# Mutating a nanobody against a Sel1 repeat protein

The target was a Sel1 repeat family protein from Aestuariivirga.

Target sequence: MKKLFAVIALFLWFQPAAAGELSQGISAYRARNYETAVALIMPLAKRGDPYAAFTLAAMYDNGIGVPRNFDLALTWYKRAGAQGLADGQYMAGRFYGGGRGVKQDIAKALFWLELAAAGGHPLAPLLRDQHYNQLKDKVRQRVMADATEWQAQHPVQLRCNVNRCIYPTWTRRPGWTPFDQQFFYPGYTQQFFYQGYN

Starting nanobody, numbered sequentially rather than by an antibody scheme: QVQLVESGGGSAQPGGSLRLSCAVSGSKFPIYAMGWFRQAPGKQRELVARIIRSDGSTNYADSVKGRFTISRDNGWNTVYLQSNSLKPEDSAVYYCNVGPNLPEYDAYLDYWGQGTQVTVSS

Backbone model:
């Protein structure tokens, strides 16, 4: 009778012991243990972990676990994005394109969105093209050349998934199912893609 | 590709000196900062010295102030660490760190060398 309980307890004990600090921080966030989540995520982000940086940025963007702060959210999205995380590049582009917590800057938005699109972020191509079309030829040619050179110099391409990132809540649409959440997150096809600012 | 080649490591006696060099090639963007970090076994990587291009400012770890001097060539292609009055506590792997950037996009990234061993006998 108690043998089955002992087997279950061993599985539970093994699973937490195998988790890294990043996984533990994300699990704490999902369990609403926000003090623990910050204590685990912030040191990893400061040490340059791009997934921890993105998650910390999302916490500032959501205002959960820390007071909402769009300047810090953008700072941490850019730190993640500079290391090749397309999700951070996308969010940096969204902030500059929309003037969220920063003065609107379409050239900066185009730079970050081009990196995100090249890294396979499913939402980046539409916004990238919109901002490309807003800029004069000389400006957009320079921005695209700079993005191409950045990519060539640092050819790291990373993506978030639900196991290593917390996403900002405002990037989700009301009424999305788990299937719609897969569309927003990596692996979904472009033909179901939602328009960005439009 | 950005390449970093470190040299000048090795063994020293207490009170001795070593001069570390790091040659940078292949960067398409201006270097905004250069520096040295070190890591001893079982310890976290720590800053040793850093120099900033925009104003030439330097930052040193308290443990090396007055003993170590960071410098660079005029072209920002080589960074040096003159390590004087060496102590056994200075024994570590020393890593060159170079930060090319695109400040017009607020894009900043750090590149790391492979590391060079410095061993100061006890």
């Amino acid at each position: 009778m108690k043998k089955l309980f002992a087997v279950i307890a061993l599985f539970l004990w093994f699973q937490p012991a195998a988790a890294g600090e990043l996984s533990q921080g994300i699990s704490a966030y999902r369990a609403r243990n926000y003090e623990t989540a910050v204590a685990l995520i912030m040191p990893l982000a400061k040490r340059g972990d791009p997934y921890a940086a993105f998650t910390l940025a999302a916490m500032y963007d959501n205002g959960i676990g820390v007071p909402r702060n769009f300047d810090l959210a953008l700072t941490w999205y850019k730190r993640a994005g500079a290391q090749g995380l397309a999700d951070g590049q996308y969010m940096a582009g969204r902030f500059y394109g929309g003037g969220r917590g920063v003065k609107q800057d379409i050239a900066k938005a185009l730079f970050w969105l081009e990196l995100a699109a090249a890294g396979g972020h499913p939402l980046a191509p539409l916004l990238r093209d919109q901002h490309y079309n807003q800029l004069k030829d000389k400006v957009r040619q320079r921005v695209m050349a700079d993005a191409t050179e950045w990519q060539a110099q640092h050819p790291v391409q990373l993506r978030c998934n639900v196991n290593r990132c917390i996403y900002p809540t405002w990037t989700r649409r009301p009424g999305w199912t788990p299937f719609d959440q897969q569309f927003f997150y990596p692996g979904y096809t472009q033909q179901f893609f939602y328009q960005g600012y439009n | 590709q950005v390449q970093l080649v470190e040299s000048g490591g090795g063994s020293a006696q207490p009170g001795g000196s070593l001069r570390l060099s790091c040659a940078v090639s292949g960067s398409k963007f201006p270097i905004y900062a250069m520096g040295w970090f070190r890591q001893a076994p079982g310890k976290q990587r720590e800053l040793v010295a850093r120099i900033i291009r925009s104003d030439g400012s330097t930052n040193y770890a308290d443990s090396v102030k007055g003993r170590f001097t960071i410098s660079r060539d005029n072209g920002w292609n080589t960074v040096y660490l003159q390590s004087n009055s060496l102590k056994p506590e200075d024994s570590a792997v020393y890593y060159c760190n170079v930060g090319p950037n695109l400040p017009e996009y607020d894009a900043y990234l750090d590149y790391w060398g492979q590391g060079t061993q410095v061993t100061v006998s006890s």

All structures and binding effects here came from computation, not from experiments.

## 1. Asp106Trp

The first variant put tryptophan in place of Asp106, in the nanobody's CDR3 loop. The aspartate formed salt bridges with target Lys78 and Lys108 and a hydrogen bond with target Tyr96.

The predicted effect was strongly negative, and the starting design remained the baseline. No reliable binding pose emerged, probably because a bulky, neutral ring was a poor substitute for a small acid between two lysines.

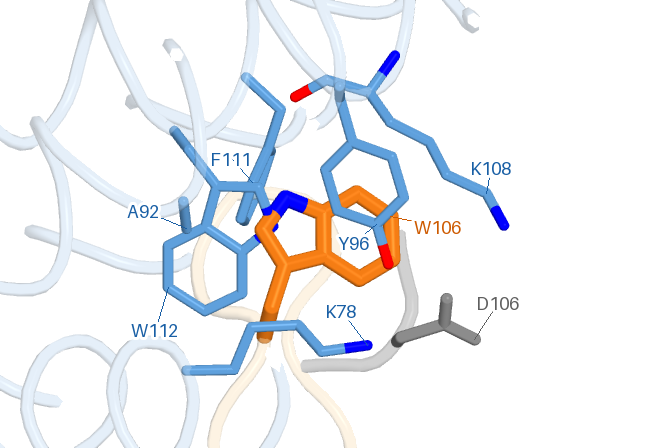
Asp106Trp in an overlay, with the old side chain gray, the new one orange, and target residues including Lys78, Tyr96 and Lys108 blue. The close-ups each come from a single predicted structure, whose polar contacts are dashed; the description keeps to bonds found in a majority of the models.

## 2. Pro100Tyr

Pro100 in CDR3, which only grazed target Trp150 and Gln153, became tyrosine.

This mutation had a positive predicted effect and entered the baseline. Tyr100 packed against both residues, and binder Leu109 gained a contact with target Ala82. The larger aromatic side chain seemed to reach a surface that proline could not cover.

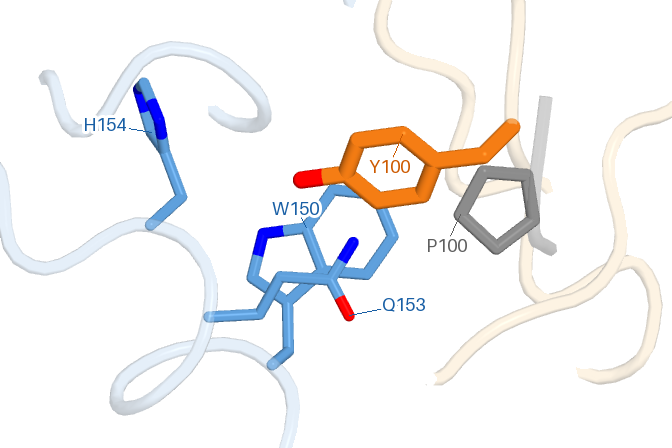
Pro100Tyr beside target Trp150, Gln153 and His154.

## 3. Tyr105Gly and Tyr108Asn

Two CDR3 tyrosines changed together. Tyr105 lay against target Lys108, Phe111, Val143 and Asp146, with a hydrogen bond to Asp146 and a backbone hydrogen bond to target Trp112. Tyr108 merely brushed target Ala82 and Trp150.

The pair was dropped after a sharply negative prediction, with no dependable pose. Losing the well-connected Tyr105 ring was the likelier cause, although this variant could not separate the two mutations.

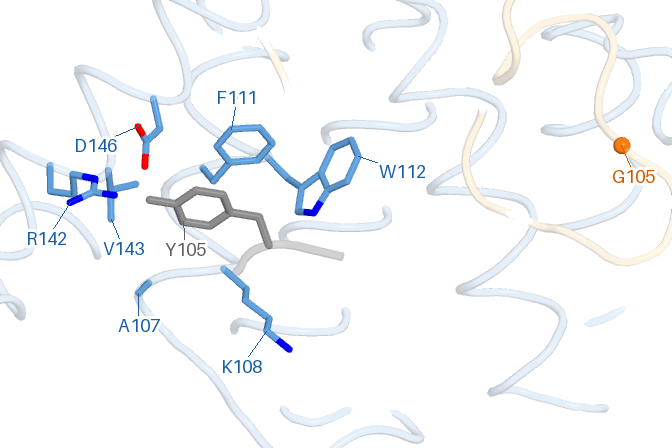
Tyr105Gly in an overlay, among target residues including Phe111, Trp112, Val143 and Asp146.

## 4. Phe29Tyr and Leu109Ile

Phe29 in CDR1 gained a hydroxyl, and Leu109 in CDR3 became its isomer, isoleucine. Phe29 had rested on target Glu149, Trp150 and Gln153, and Leu109 on target Ala82, Gln83, Trp150 and His154.

The predicted effect was positive, and both mutations were carried forward. The nanobody shifted so that Ile109 covered target Glu149, Trp150, Gln153 and His154, while Tyr29 only skimmed target Asp146. Binder Tyr108 gained a backbone hydrogen bond to Trp150, and binder Tyr111 packed against Glu149 and hydrogen-bonded to it. In exchange, binder Lys28 lost its backbone hydrogen bond to Gln153, and Tyr100 lost its recently acquired packing.

CDR3 had in effect taken over the patch that CDR1 held. That rearrangement may explain the gain, but neither mutation could be credited alone.

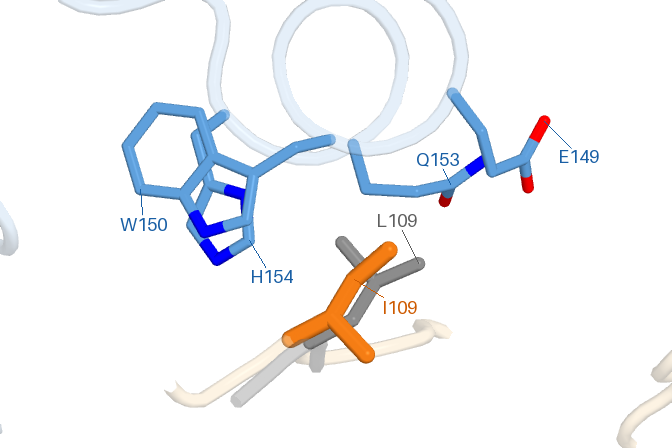
Leu109Ile in an overlay, with target Glu149, Trp150, Gln153 and His154.

## 5. Tyr105Phe and Ala107Pro

This variant removed the hydroxyl of binder Tyr105, which hydrogen-bonded to target Asp146. It also put proline at binder Ala107, which sat against target Phe111 and Trp112.

A large negative effect was predicted, so the baseline stood. The nanobody could not be placed with confidence. The missing hydrogen bond might have been responsible, or proline might have strained the loop where it met the two aromatic rings.

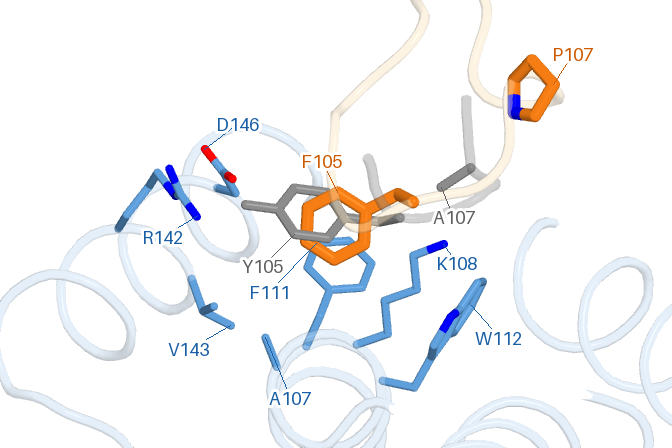
Tyr105Phe and Ala107Pro near target Phe111, Trp112, Val143 and Asp146.

## 6. Pro103Glu and Tyr108Asn

Both mutations fell in CDR3. Pro103 made glancing contact with target Lys108, and binder Tyr108 had its backbone hydrogen bond to target Trp150.

The predicted effect was about neutral, and neither was kept. Although the pose moved, Glu103 still grazed Lys108 and Asn108 retained the hydrogen bond, as a backbone contact would allow. This tolerance pointed further toward Tyr105Gly as the problem in variant 3.

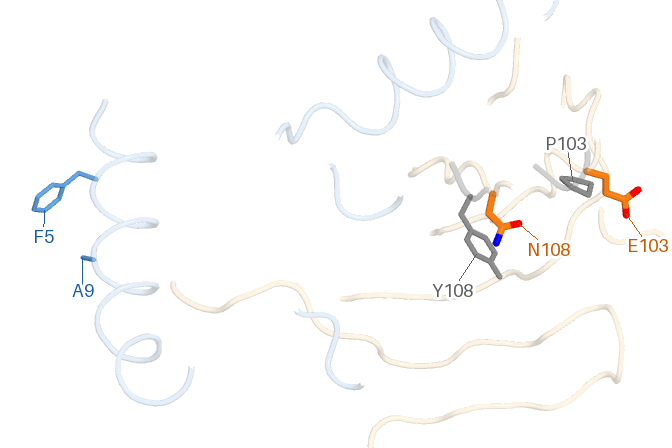
Pro103Glu and Tyr108Asn, shown with target Phe5 and Ala9.

## 7. Ser54Glu

Ser54 in CDR2, which had no lasting contact with the target, became glutamate.

The prediction hardly moved, and the baseline was unchanged. Glu54 found no partner either, so the added charge was probably too far from the interface to matter.

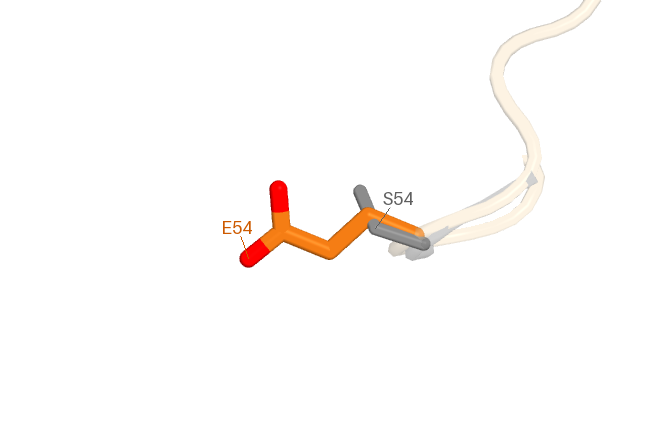
Ser54Glu in an overlay, with no target residue near enough to draw.

## 8. Ile52Arg

Arginine replaced Ile52, another CDR2 residue without a consistent target contact.

Its predicted effect was negligible, and isoleucine stayed. The pose shifted, but even the long arginine side chain formed no steady interaction, suggesting that this position contributed little to recognition.

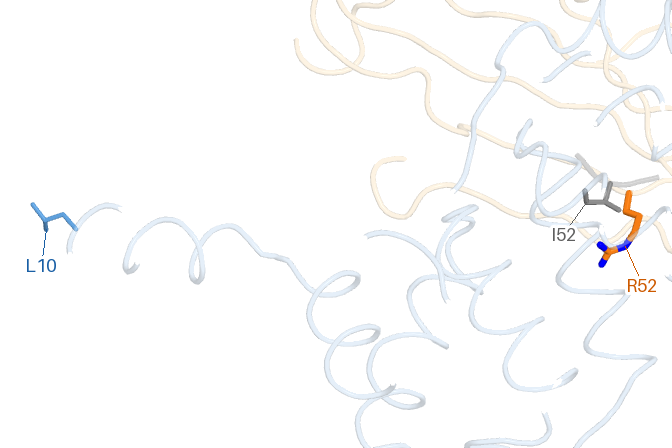
Ile52Arg, shown with target Leu10.

## 9. Asp110Trp and Tyr111Phe

These mutations altered the end of CDR3. Asp110 made two hydrogen bonds to target His154, one through the backbone. Binder Tyr111 hydrogen-bonded to target Glu149 and packed against it and Gln153.

Together they were roughly neutral in the prediction and were not adopted. In a shifted pose, Trp110 kept only the backbone bond, and the new phenylalanine kept only the Gln153 packing. The two lost hydrogen bonds appeared dispensable, perhaps because water could satisfy the same groups.

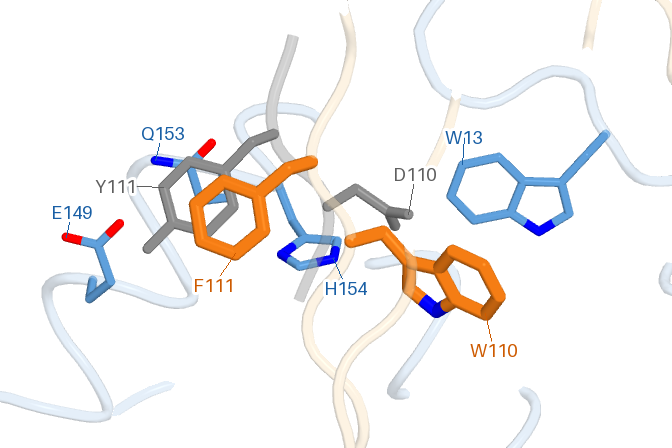
Asp110Trp and Tyr111Phe with target Trp13, Glu149, Gln153 and His154.

## 10. Asp106Leu and Ile109Thr

Leucine replaced the binder aspartate that engaged target Lys78, Tyr96 and Lys108. Threonine replaced the isoleucine lying on target Glu149, Trp150, Gln153 and His154.

The computed effect was heavily negative, leaving the baseline in place. No trustworthy pose was found. Either mutation could have done the damage, since one removed a charge facing lysines and the other made a packing residue smaller and more polar.

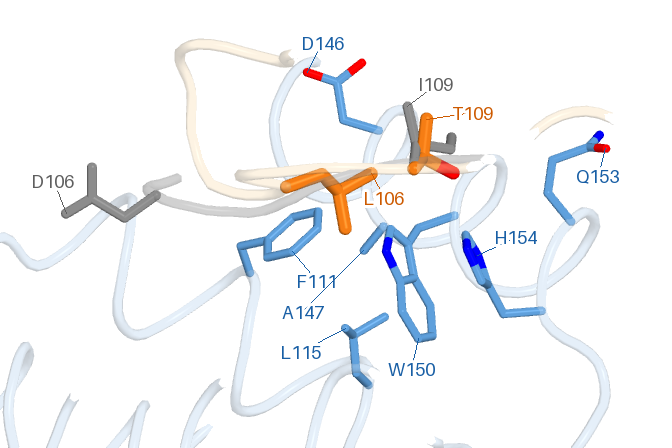
Asp106Leu and Ile109Thr in an overlay, with target residues including Phe111, Trp150, Gln153 and His154.

## 11. Ser57Ile and Tyr105Asp

Ser57 in CDR2, with no stable target contact, became isoleucine. Binder Tyr105, which packed against target Phe111, Val143 and Asp146, became aspartate.

Both were discarded, as the predicted effect was strongly negative. There was no reliable pose to inspect, but position 105 was the natural suspect: aspartate removed the ring and would have brought a negative charge close to target Asp146.

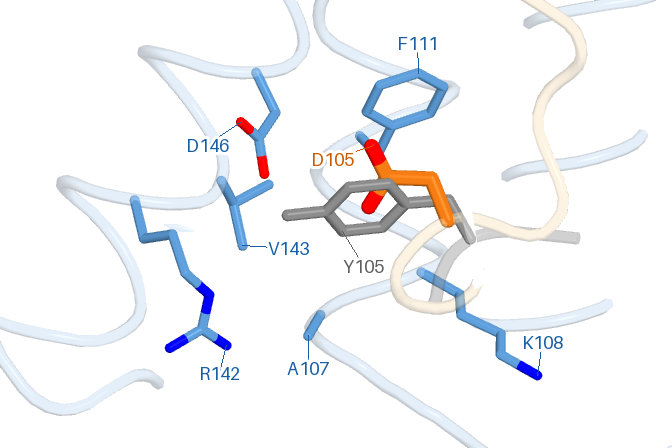
Tyr105Asp in an overlay, with target residues including Phe111, Val143 and Asp146.

## 12. Ala33Pro and Asn97Gly

This variant changed Ala33 in CDR1 and Asn97 at the base of CDR3. Neither held a steady contact with the target.

The prediction showed a large negative effect, and the baseline was retained. No convincing pose remained, which the contacts did not explain. Proline restricts a backbone and glycine loosens it, so either might have disturbed the support for the binding loops.

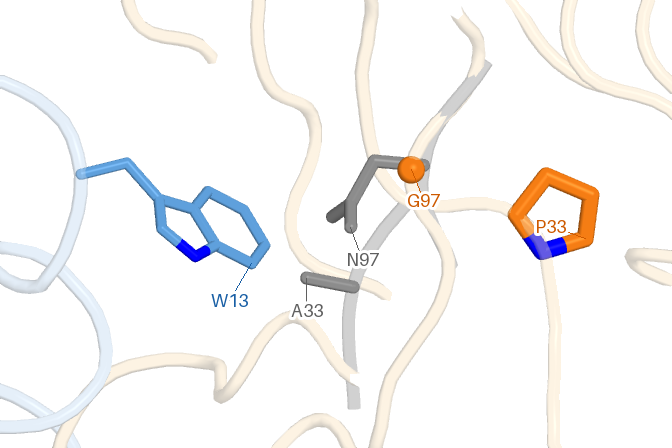
Ala33Pro and Asn97Gly in an overlay, with target Trp13.

## 13. Arg50Thr and Asp106Asn

Arg50 in CDR2, which made no persistent target contact, became threonine. Binder Asp106, the partner of target Lys78, Tyr96 and Lys108, became the similarly shaped but uncharged asparagine.

The predicted effect was again severely negative, and the variant was set aside without a credible pose. All three replacements of Asp106 had removed its charge and fared badly, suggesting that the charge mattered. A structural role for Arg50 could not be excluded.

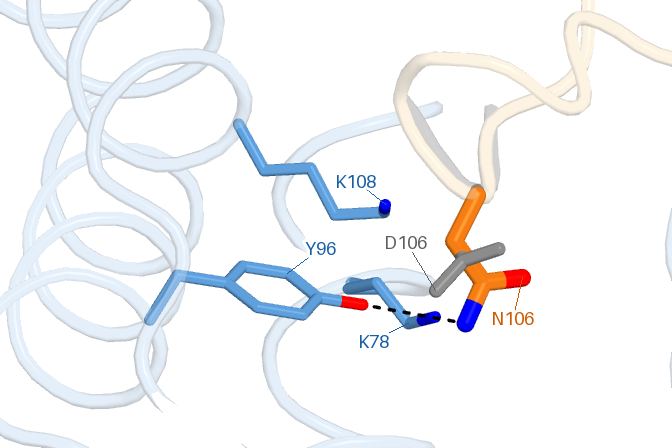
Asp106Asn with target Lys78, Tyr96 and Lys108.

## 14. Glu104Tyr

Tyrosine replaced Glu104 in CDR3, which formed a salt bridge with target Arg142 but also sat near the like-charged target Asp146.

The mutation was strongly negative in the prediction, so glutamate stayed. In an altered pose, Tyr104 hydrogen-bonded to the target's Asp105, packed against the target's Ala107 and Lys108, and made a backbone hydrogen bond to that lysine. Binder Tyr32 picked up target Leu10, while binder Asp106 lost its packing on Lys108. The new contacts apparently could not make up for the lost salt bridge and the displaced loop.

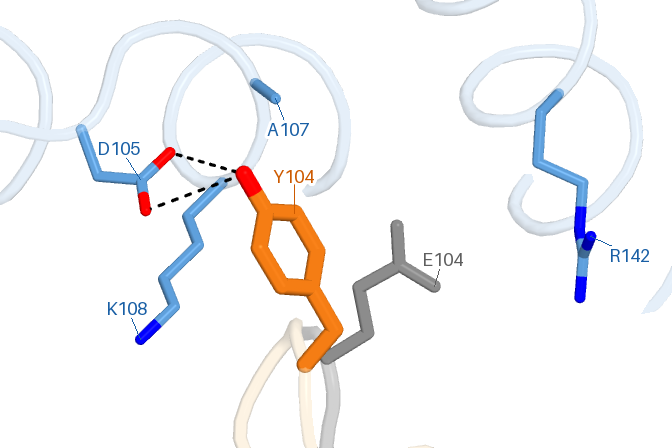
Glu104Tyr with target Asp105, Ala107, Lys108 and Arg142.

## 15. Ile109Val

Binder Ile109, seated on target Glu149, Trp150, Gln153 and His154, was shortened by one carbon to valine.

That small trim had a large negative predicted effect and was not kept. The pose became uncertain. Leucine and isoleucine had both supported an interface, whereas the valine and threonine variants had not, so this patch probably required a hydrophobic side chain with enough reach.

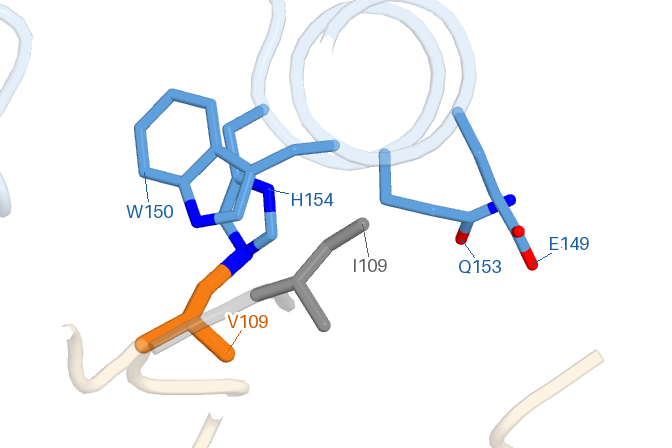
Ile109Val with target Glu149, Trp150, Gln153 and His154.

## 16. Gly99Lys and Asn101Glu

Opposite charges were introduced at Gly99 and Asn101, two CDR3 residues with no steady hold on the target.

The predicted effect was positive, and this variant became the baseline. Neither new side chain made a lasting target contact. The pose shifted, and binder Asp106 lost its salt bridge to target Lys78 while keeping the one to Lys108. The contacts did not account for the gain, though the mutations may have steadied the loop's shape.

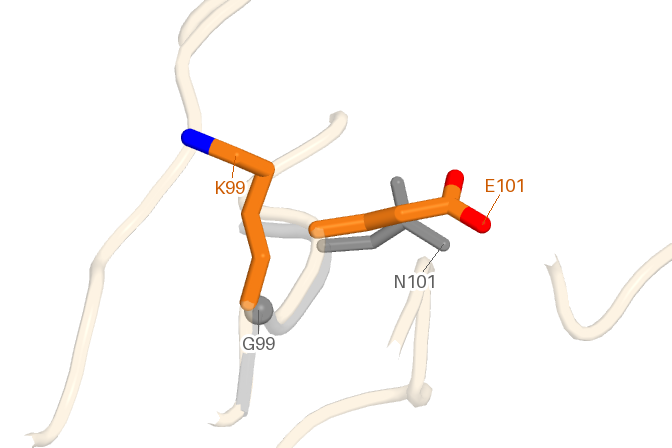
Gly99Lys and Asn101Glu in an overlay, with no target residue close enough to draw.

## What the predictions favored

Variant 16 was the best design overall, carrying Phe29Tyr, Gly99Lys, Pro100Tyr, Asn101Glu and Leu109Ile. Relative to the start, their combined predicted effect was strongly positive, and the interface was modelled with confidence.

Final sequence: QVQLVESGGGSAQPGGSLRLSCAVSGSKYPIYAMGWFRQAPGKQRELVARIIRSDGSTNYADSVKGRFTISRDNGWNTVYLQSNSLKPEDSAVYYCNVKYELPEYDAYIDYWGQGTQVTVSS

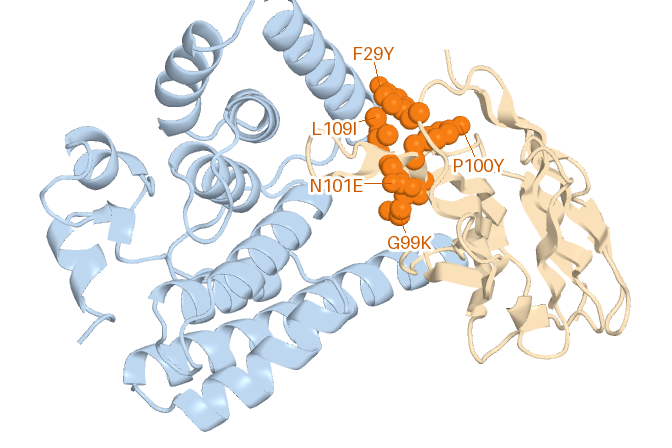
The final complex, with the target pale blue, the nanobody pale orange, and side chains that differ from the start as orange spheres.

CDR3 carried the final interface. The predictions favored acidic side chains at binder positions 104 and 106, facing target Arg142 and Lys108. Between them they favored tyrosine at 105, packing on target Phe111 and Val143 and hydrogen-bonding to Asp146. Binder Leu102 and Ala107 added nonpolar contacts around target Phe111, and a hydrophobic residue as large as isoleucine at 109 suited the surface around target Trp150.

Binder positions 108 and 110, which bonded through the backbone, tolerated the substitutions tried, as did 52, 54, 103 and 111. The predictions argued against removing either key acid, replacing Tyr105 or shortening Ile109. They also suggested caution with new prolines or glycines in and beneath the binding loops, although those mutations, like the ones at 105, were only tried in pairs.